A tyrosine on one of the target's helices marks a site that stretches across nonpolar side chains to the edge of a beta strand. The target was a bacterial MaoC-like domain-containing protein, and its partner was a 94-residue minibinder. All structures were predicted, and each change in binding reflects a model's assessment of the interface rather than a measurement.

Target sequence: MNCDESREYIKIELCQLVRYAHASYDFNPIHTNKDQANKIGLHNVIAHGMYIMGIAAIELTKRFGINHIKEFSARFTSMTFPGEKIKTICTIEKNSLSGEIKVININEEIKLIGTFNLK

Starting binder: QRPPPDLADFGAEFTVRPEPLGENFYRVDFFRERDGKRRFIFRVTVQILPDEGKVVIRSLETGKERVMPLEDFAFLLGAILGSAASAARRLFLQ

A model of the two together, with the target as the first chain:
Amino acid sequence: MNCDESREYIKIELCQLVRYAHASYDFNPIHTNKDQANKIGLHNVIAHGMYIMGIAAIELTKRFGINHIKEFSARFTSMTFPGEKIKTICTIEKNSLSGEIKVININEEIKLIGTFNLK
Amino acid sequence: QRPPPDLADFGAEFTVRPEPLGENFYRVDFFRERDGKRRFIFRVTVQILPDEGKVVIRSLETGKERVMPLEDFAFLLGAILGSAASAARRLFLQ
Repeated sequence: MNCDESREYIKIELCQLVRYAHASYDFNPIHTNKDQANKIGLHNVIAHGMYIMGIAAIELTKRFGINHIKEFSARFTSMTFPGEKIKTICTIEKNSLSGEIKVININEEIKLIGTFNLK
Repeated sequence: QRPPPDLADFGAEFTVRPEPLGENFYRVDFFRERDGKRRFIFRVTVQILPDEGKVVIRSLETGKERVMPLEDFAFLLGAILGSAASAARRLFLQ
């Protein structure tokens, strides 16, 4: 049964990145200042990689409960720009305590890929 | 072509371990994985205060705290992860 598929994309917006910068204390201007991003060849600011990892972690906590998460590991595979819509996909086999997770956009570009362990 | 700073760590993994310490109280450890080695970066505690509508994140190394609204609870793990990364960067740059 394929009940794990997420059908709901969320849109990444600049205001979220500014809010995240304040929460994380990560004020690297590549995330908040388009002119600084342009200087390094980006057409716009980019989301913090850790913000994308946090979005994936939210899906894990919604599904399994934070008390049951032993660890979550992730590797960043591409940048996420404001305006992109992303969703998180969790996959875990029946009776397993280990699963896989990825974050994709509407074009199926992978933003993050990782694994998690439950307890 | 040089990757952006967030992607400079291709081939590396970041690992987060939440550990319950009590009711509404967690220790969150942050690690970086590189070349098969796991390196501890940073640890915070997270205290959820439902009656006050807030969450408190505190560095055990520096004692510094950050407080955020409880209504961000679905956002909470993302903020915890980000705070851990930011605190680790500050510790290494000081």

The binder's first strand paired with target F72 and A74, while its helix lay near target Y20 and M53. Each variant was built on the baseline, the best design so far. Swaps always refer to the binder, and the target's residues are labelled as such.

G82I/S86A changed two helix residues: G82 grazed target Y20 and M50, and S86 grazed target D26. Computed binding held level. I82 reached target M53 and A86 had no steady partner, so the baseline stayed.

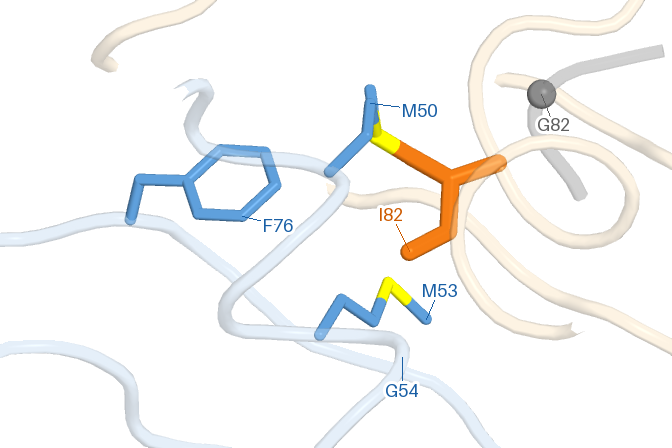
G82I near target M50, M53, G54 and F76, with the old binder laid onto the new pose, the old side chain gray, the new one orange and the target blue. Only one of the repeated predictions is pictured each time, with dashes for its possible hydrogen bonds; some don't hold up in repeat predictions, and the text doesn't count them.

In the first strand, E13G/T15V replaced a glutamate that brushed target S73, A74 and R75, and a threonine that touched target E71 and hydrogen-bonded to target S73. The prediction hardly moved. Valine, similar in shape to threonine, kept both neighbors, suggesting that the hydrogen bond was dispensable.

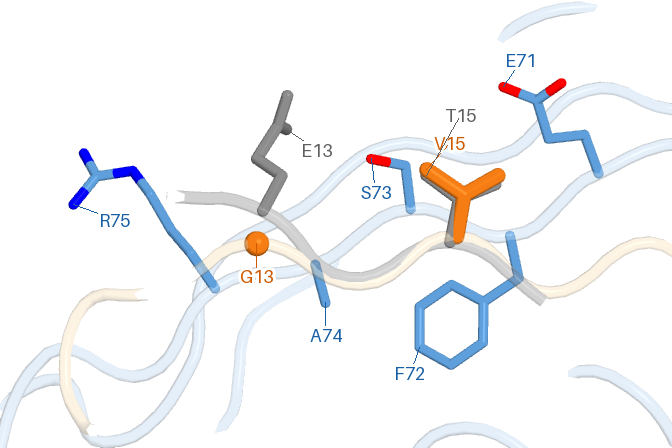
T15V and E13G beside target E71 through R75.

L77P/A87R altered the helix at L77, which skimmed target A57 and T61, and A87, which had no steady contact. This variant came out ahead in the prediction and became the baseline. P77 had no steady partner, R87 only grazed target S24, and several contacts elsewhere vanished, leaving the gain unexplained. Proline can suit the start of a helix, so the binder's own shape may have mattered.

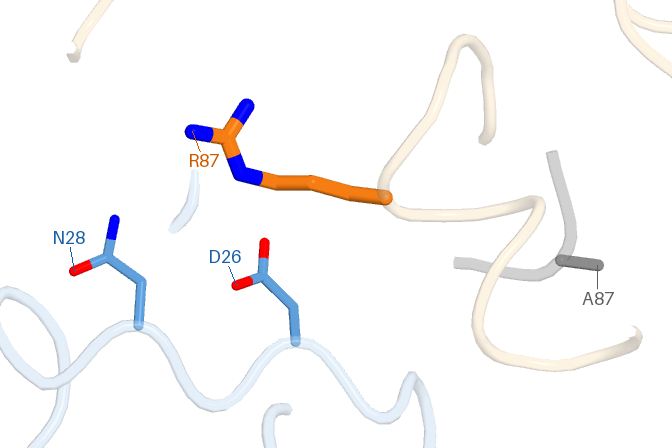
A87R near target D26 and N28, with the old binder laid onto the new pose.

F14L/L91F swapped a strand phenylalanine resting on target M53 and F76, along with an unengaged helix leucine. Computed binding was about the same. L14 met target M50 and M53 and kept the backbone hydrogen bond to target A74, while F91 found target Y25. Those contacts may have offset losses at binder F10 and G11.

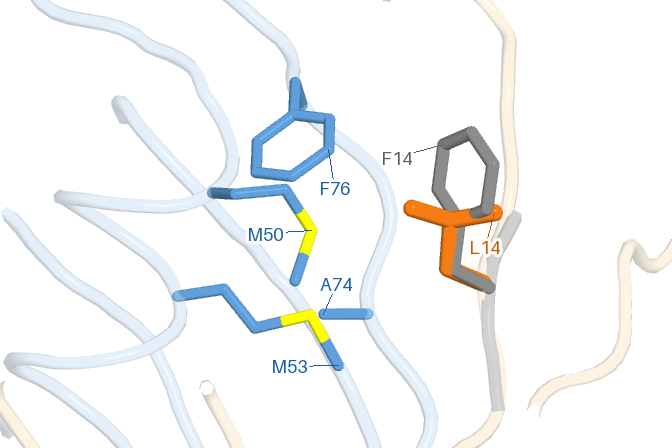
F14L among target M50, M53, A74 and F76.

A79K/G82I enlarged two helix residues, A79 against target Y20 and G82 barely reaching target M50. Computed binding went up, and both swaps were kept. K79 had no steady contact, but I82 nestled against target M53, G54, A57 and F72. Filling the space over a target glycine plausibly helped, though G82I had brought no gain with a different partner on the starting design.

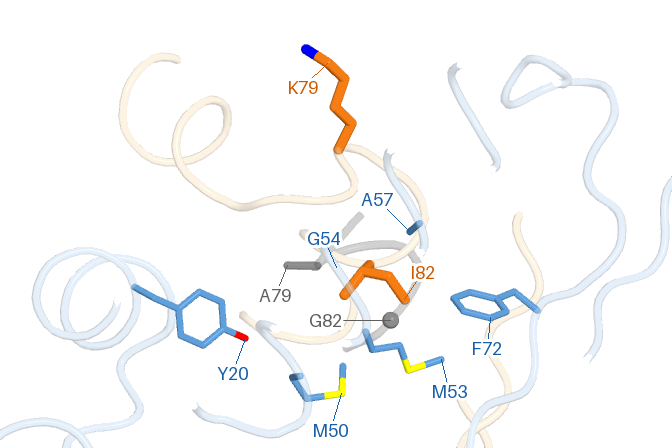
G82I and A79K with target Y20, M50, M53, G54, A57 and F72.

F14E/R38F replaced F14, on target M53 and F76, and third-strand R38, which formed a salt bridge with target E71. The variant tied with the baseline in the prediction. F38 lost the bridge, while E14 retained its neighbors and backbone bond. Position 14 apparently did not need a ring to hold the strand in place.

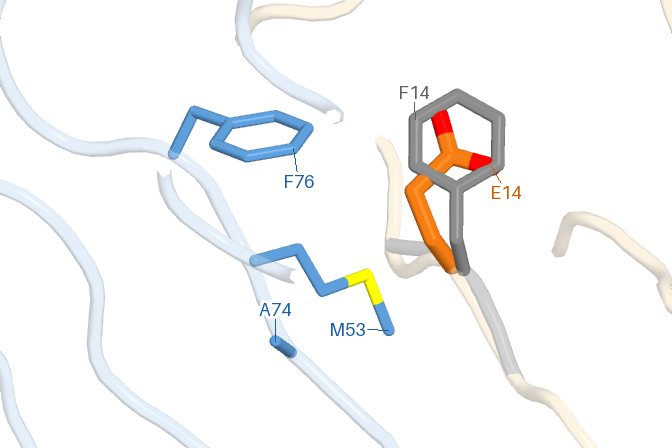
F14E beside target M53, A74 and F76.

In the loop before the first strand, L7W/D9N changed a leucine that grazed target I40 and an aspartate lying against target F76. Computed binding showed no real change. W7 reached target M79 while N9 lost contact, perhaps an even trade.

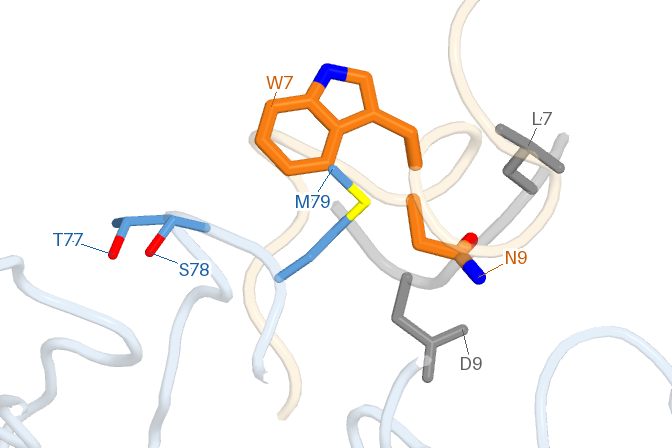
L7W and D9N near target T77, S78 and M79, with the old binder laid onto the new pose.

P18G/S86E removed a strand proline touching target I66 and a helix serine hydrogen-bonded to target Y20. It came out behind in the prediction. G18 gained a backbone bond to target K70 but lost its packing, and E86 pressed against target Y20, S24 and M50, close to target D26. Repulsion between the two acids, or a floppier strand, could account for the drop.

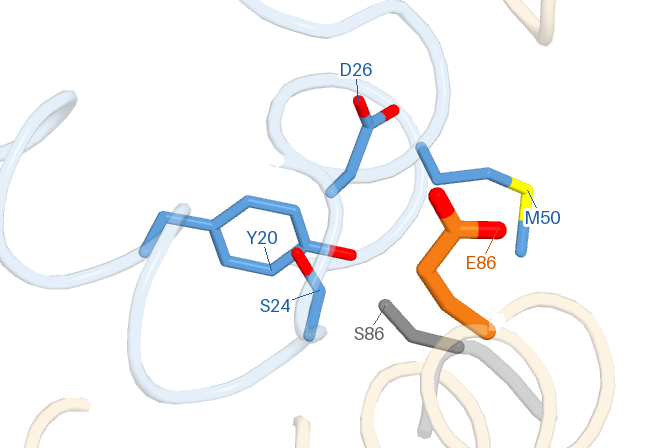
S86E among target Y20, S24, D26 and M50.

F14I/R87Y/R90H changed F14, on target M53 and F76, and two helix arginines. R87 hydrogen-bonded to the backbone of target A23, and R90 lay on target Y25 and salt-bridged to target D26. Computed binding stayed level. I14 kept target M53 and its backbone bond, H90 kept target Y25, and Y87 disengaged. Neither arginine's polar contact seemed essential on this baseline.

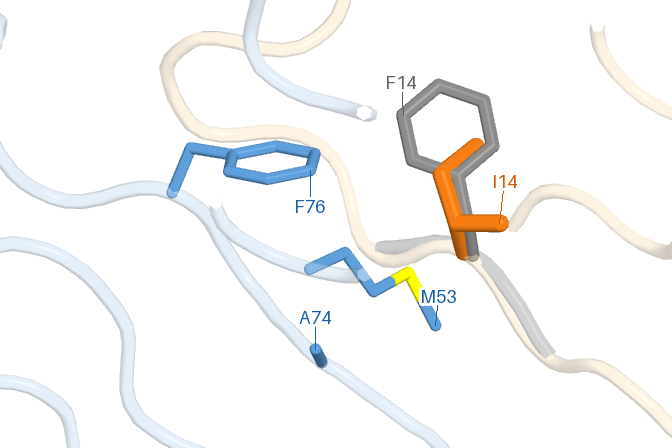
F14I near target M53, A74 and F76.

D9L/R90K revisited D9, against target F76, and R90, on target Y25 and D26. The prediction was essentially unchanged. Neither new side chain held a steady contact, even though lysine kept the positive charge. A new backbone bond from binder A12 to target F76 may have compensated.

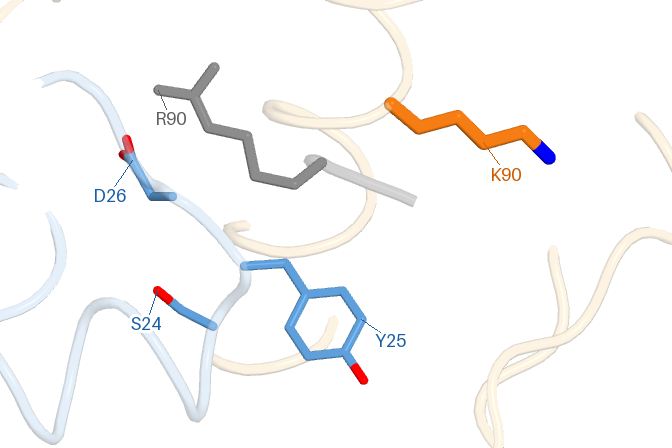
R90K near target S24, Y25 and D26.

E13M/L81A replaced strand E13, against target S73 and A74, and helix L81, which touched target A57, I66, I69 and F72. Computed binding went down. M13 kept the same neighbors, whereas A81 reached none of the leucine's. The emptied hydrophobic patch was the likelier cause, although the swaps were not tested separately.

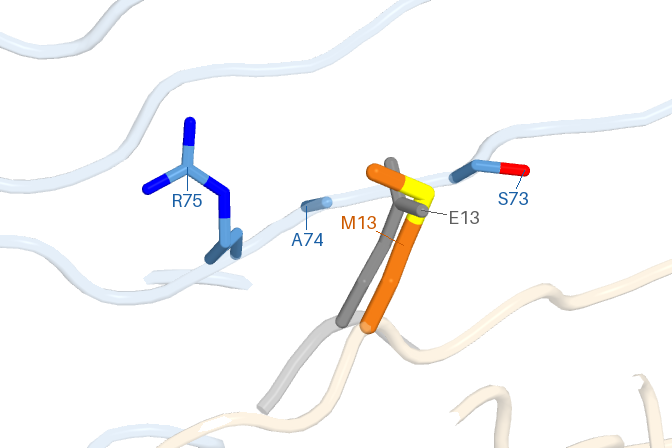
E13M beside target S73, A74 and R75.

D72L/S86A changed a loop aspartate that skimmed target A23 and the serine bonded to target Y20. The pair came out ahead in the prediction and was carried forward. L72 had no steady partner, A86 settled on target M50, and binder A12 gained a backbone bond to target F76. A small nonpolar residue may suit the methionine, but S86A had also appeared in a variant that tied, so it cannot take sole credit.

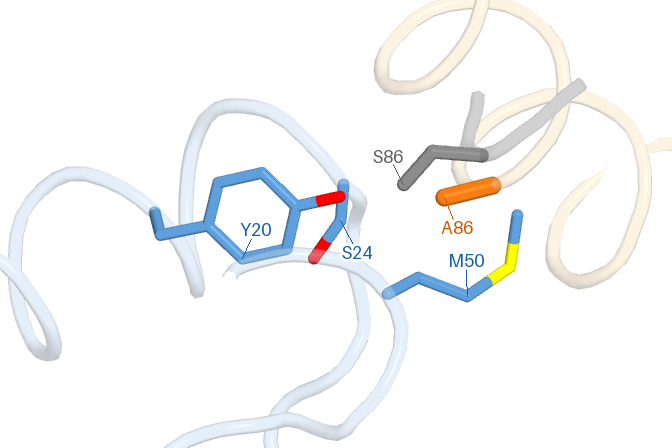
S86A with target Y20, S24 and M50.

E13R/R38L altered E13, now against target A74 and R75, and R38, still paired with target E71. Computed binding fell. R13 kept only target A74, L38 disengaged, and binder A12 lost its backbone bond. Placing a positive charge near target R75 may have hurt, and the broken salt bridge is a less convincing explanation because the variant with R38F had tied.

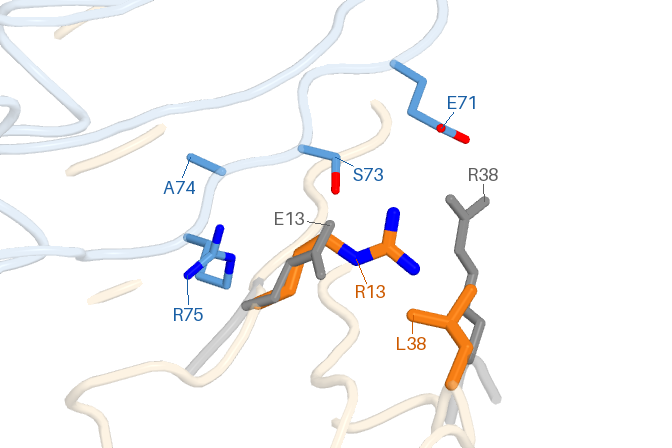
E13R and R38L near target E71, S73, A74 and R75.

P4L/R38Y replaced a loop proline touching target I40 and the same arginine bridging to target E71. The prediction put this variant behind. Neither replacement made steady contact, and binder G11 and A12 both lost their backbone bonds to target F76. Fraying at that end of the strand was a plausible cause.

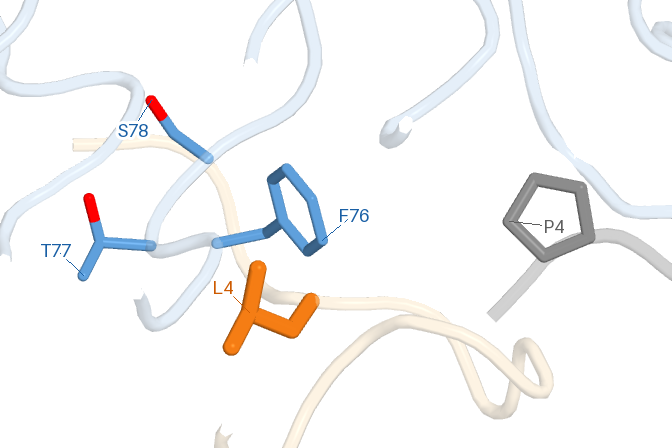
P4L near target F76, T77 and S78, with the old binder laid onto the new pose.

On the helix, I82T/S83Y changed the isoleucine over target M53 and G54 and a serine that brushed target Y20. Computed binding dropped. T82 kept both neighbors, added target M50 and hydrogen-bonded to the backbone of target G54, while Y83 reached target A23. Despite these extra contacts, a polar group may have suited the greasy surface poorly, or the tyrosine may have been too bulky.

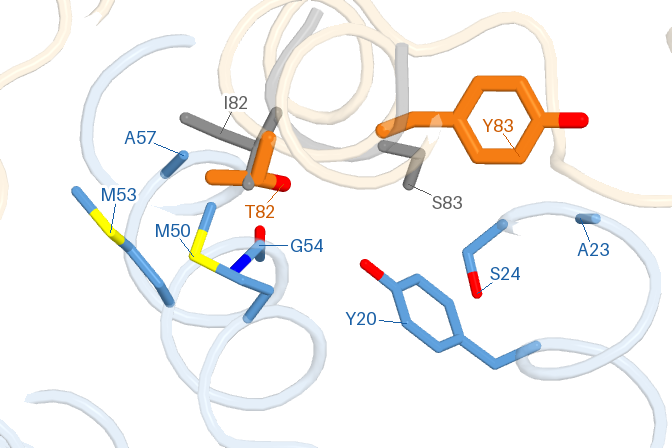
I82T and S83Y with target Y20, A23, S24, M50, M53, G54 and A57.

L7I/I82V/R89Y swapped loop L7, then on target I30 and I46, helix I82, on target M53 and G54, and helix R89, which grazed target M50. It trailed the baseline in the prediction. I7 and Y89 had no steady partners, and binder A12 lost its backbone bond. V82 kept its neighbors but, one carbon shorter, may have filled the space less well.

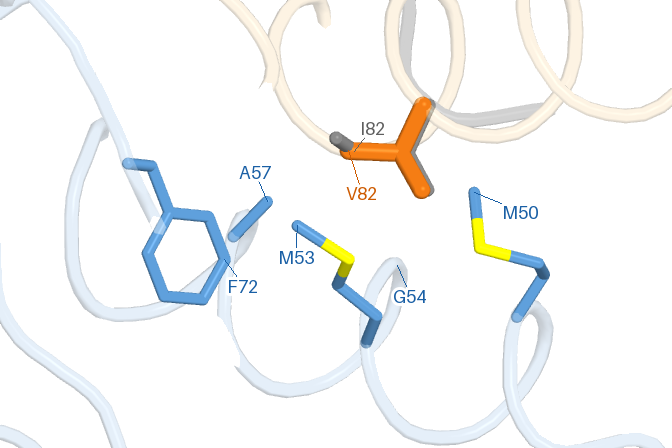
I82V among target M50, M53, G54, A57 and F72.

F14Y/R87S changed F14, on target M50 and F76, and R87, which by now lay along target S24 and Y25 and hydrogen-bonded to the backbone of target H22 and A23. Computed binding went down. Y14 traded target M50 for M53 and kept its backbone bond, while S87 only skimmed the surface. Losing the arginine's reach seems the likelier cause, though the variant with R87Y had tied when R87 was less engaged.

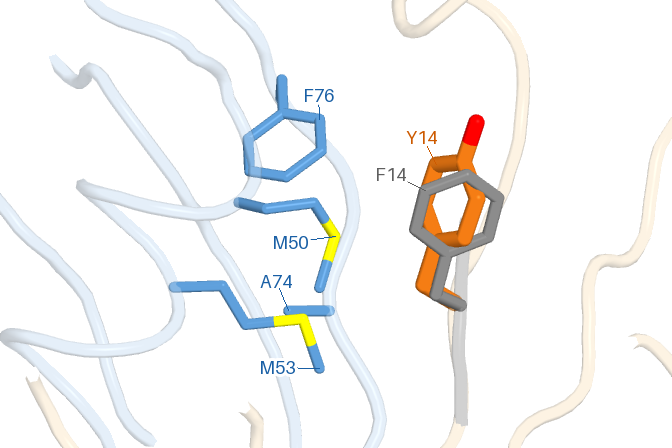
F14Y beside target M50, M53, A74 and F76.

Y26F/R90T replaced a second-strand tyrosine on target I66 and the arginine on target Y25 and D26. The prediction was a draw. F26 kept its packing without the hydroxyl, and T90 stayed on target Y25 and bonded to the backbone of target S24. Once more, the salt bridge looked optional.

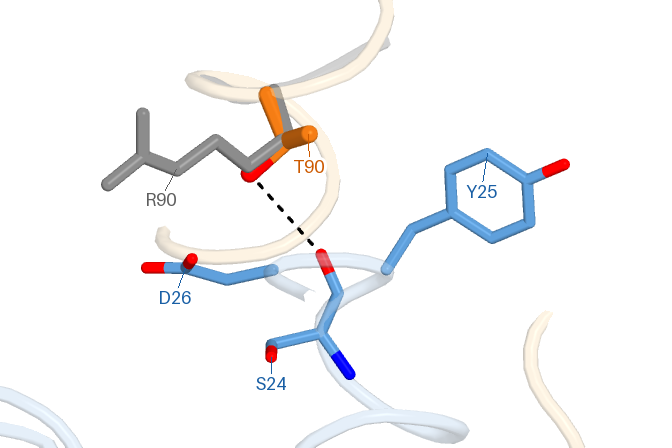
R90T near target S24, Y25 and D26.

R17T/L76D/K79F changed strand R17, salt-bridged to target E71, loop L76, on target I58, and helix K79, by then against target G54 and I58. Computed binding went up, giving a new baseline. T17 still touched target E71, D76 met target I58 and T61, and F79 spread across target Y20, Y51, G54, I55 and I58. Binder P77 and G78 also engaged target T61. The ring's fit in this largely nonpolar patch is an appealing explanation, but the three swaps came together.

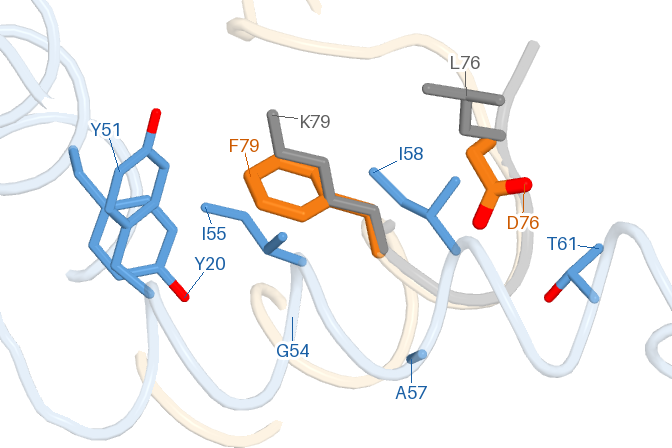
K79F and L76D with target Y20, Y51, G54, I55, A57, I58 and T61.

That variant was the best overall, far ahead of the start in the prediction and with a confidently modelled interface. It carried R17T/D72L/L76D/L77P/A79F/G82I/S86A/A87R.

Final binder: QRPPPDLADFGAEFTVTPEPLGENFYRVDFFRERDGKRRFIFRVTVQILPDEGKVVIRSLETGKERVMPLELFAFDPGFILISAAARARRLFLQ

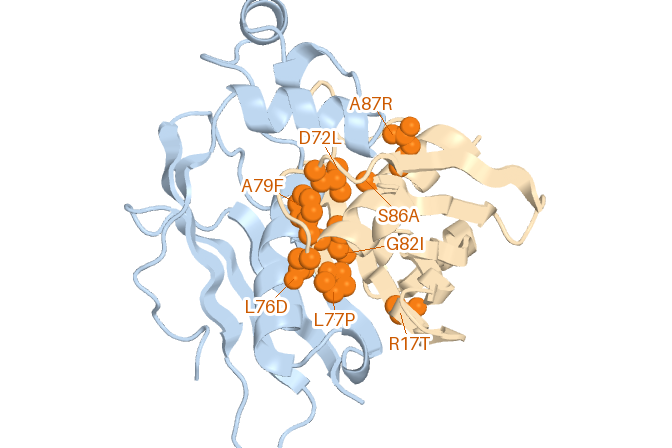
The whole final complex, with the target pale blue, the binder pale orange and side chains that differ from the start as orange spheres.

For this target, the predictions favor a strand paired with the target's edge and a helix covering the nonpolar surface beside it. Binder positions 11, 12, 14 and 16 supply backbone bonds to target F76, A74 and F72, and that pairing appears to matter more than the side chain at 14. On the helix, the favored set is an aromatic ring at 79 near target Y20 and Y51, leucine at 81 against target I66, isoleucine at 82 over target M53 and G54, and alanine at 86 on target M50. Arginine at 87 reaches the backbone of target H22 and A23, while the salt bridges from positions 17, 38 and 90 look negotiable.

With the caveat that every swap was tested in company, the predictions argue against shrinking 81, 82 or 87, putting an acid at 86 near target D26 or a base at 13 near target R75, and loosening the ends of the paired strand.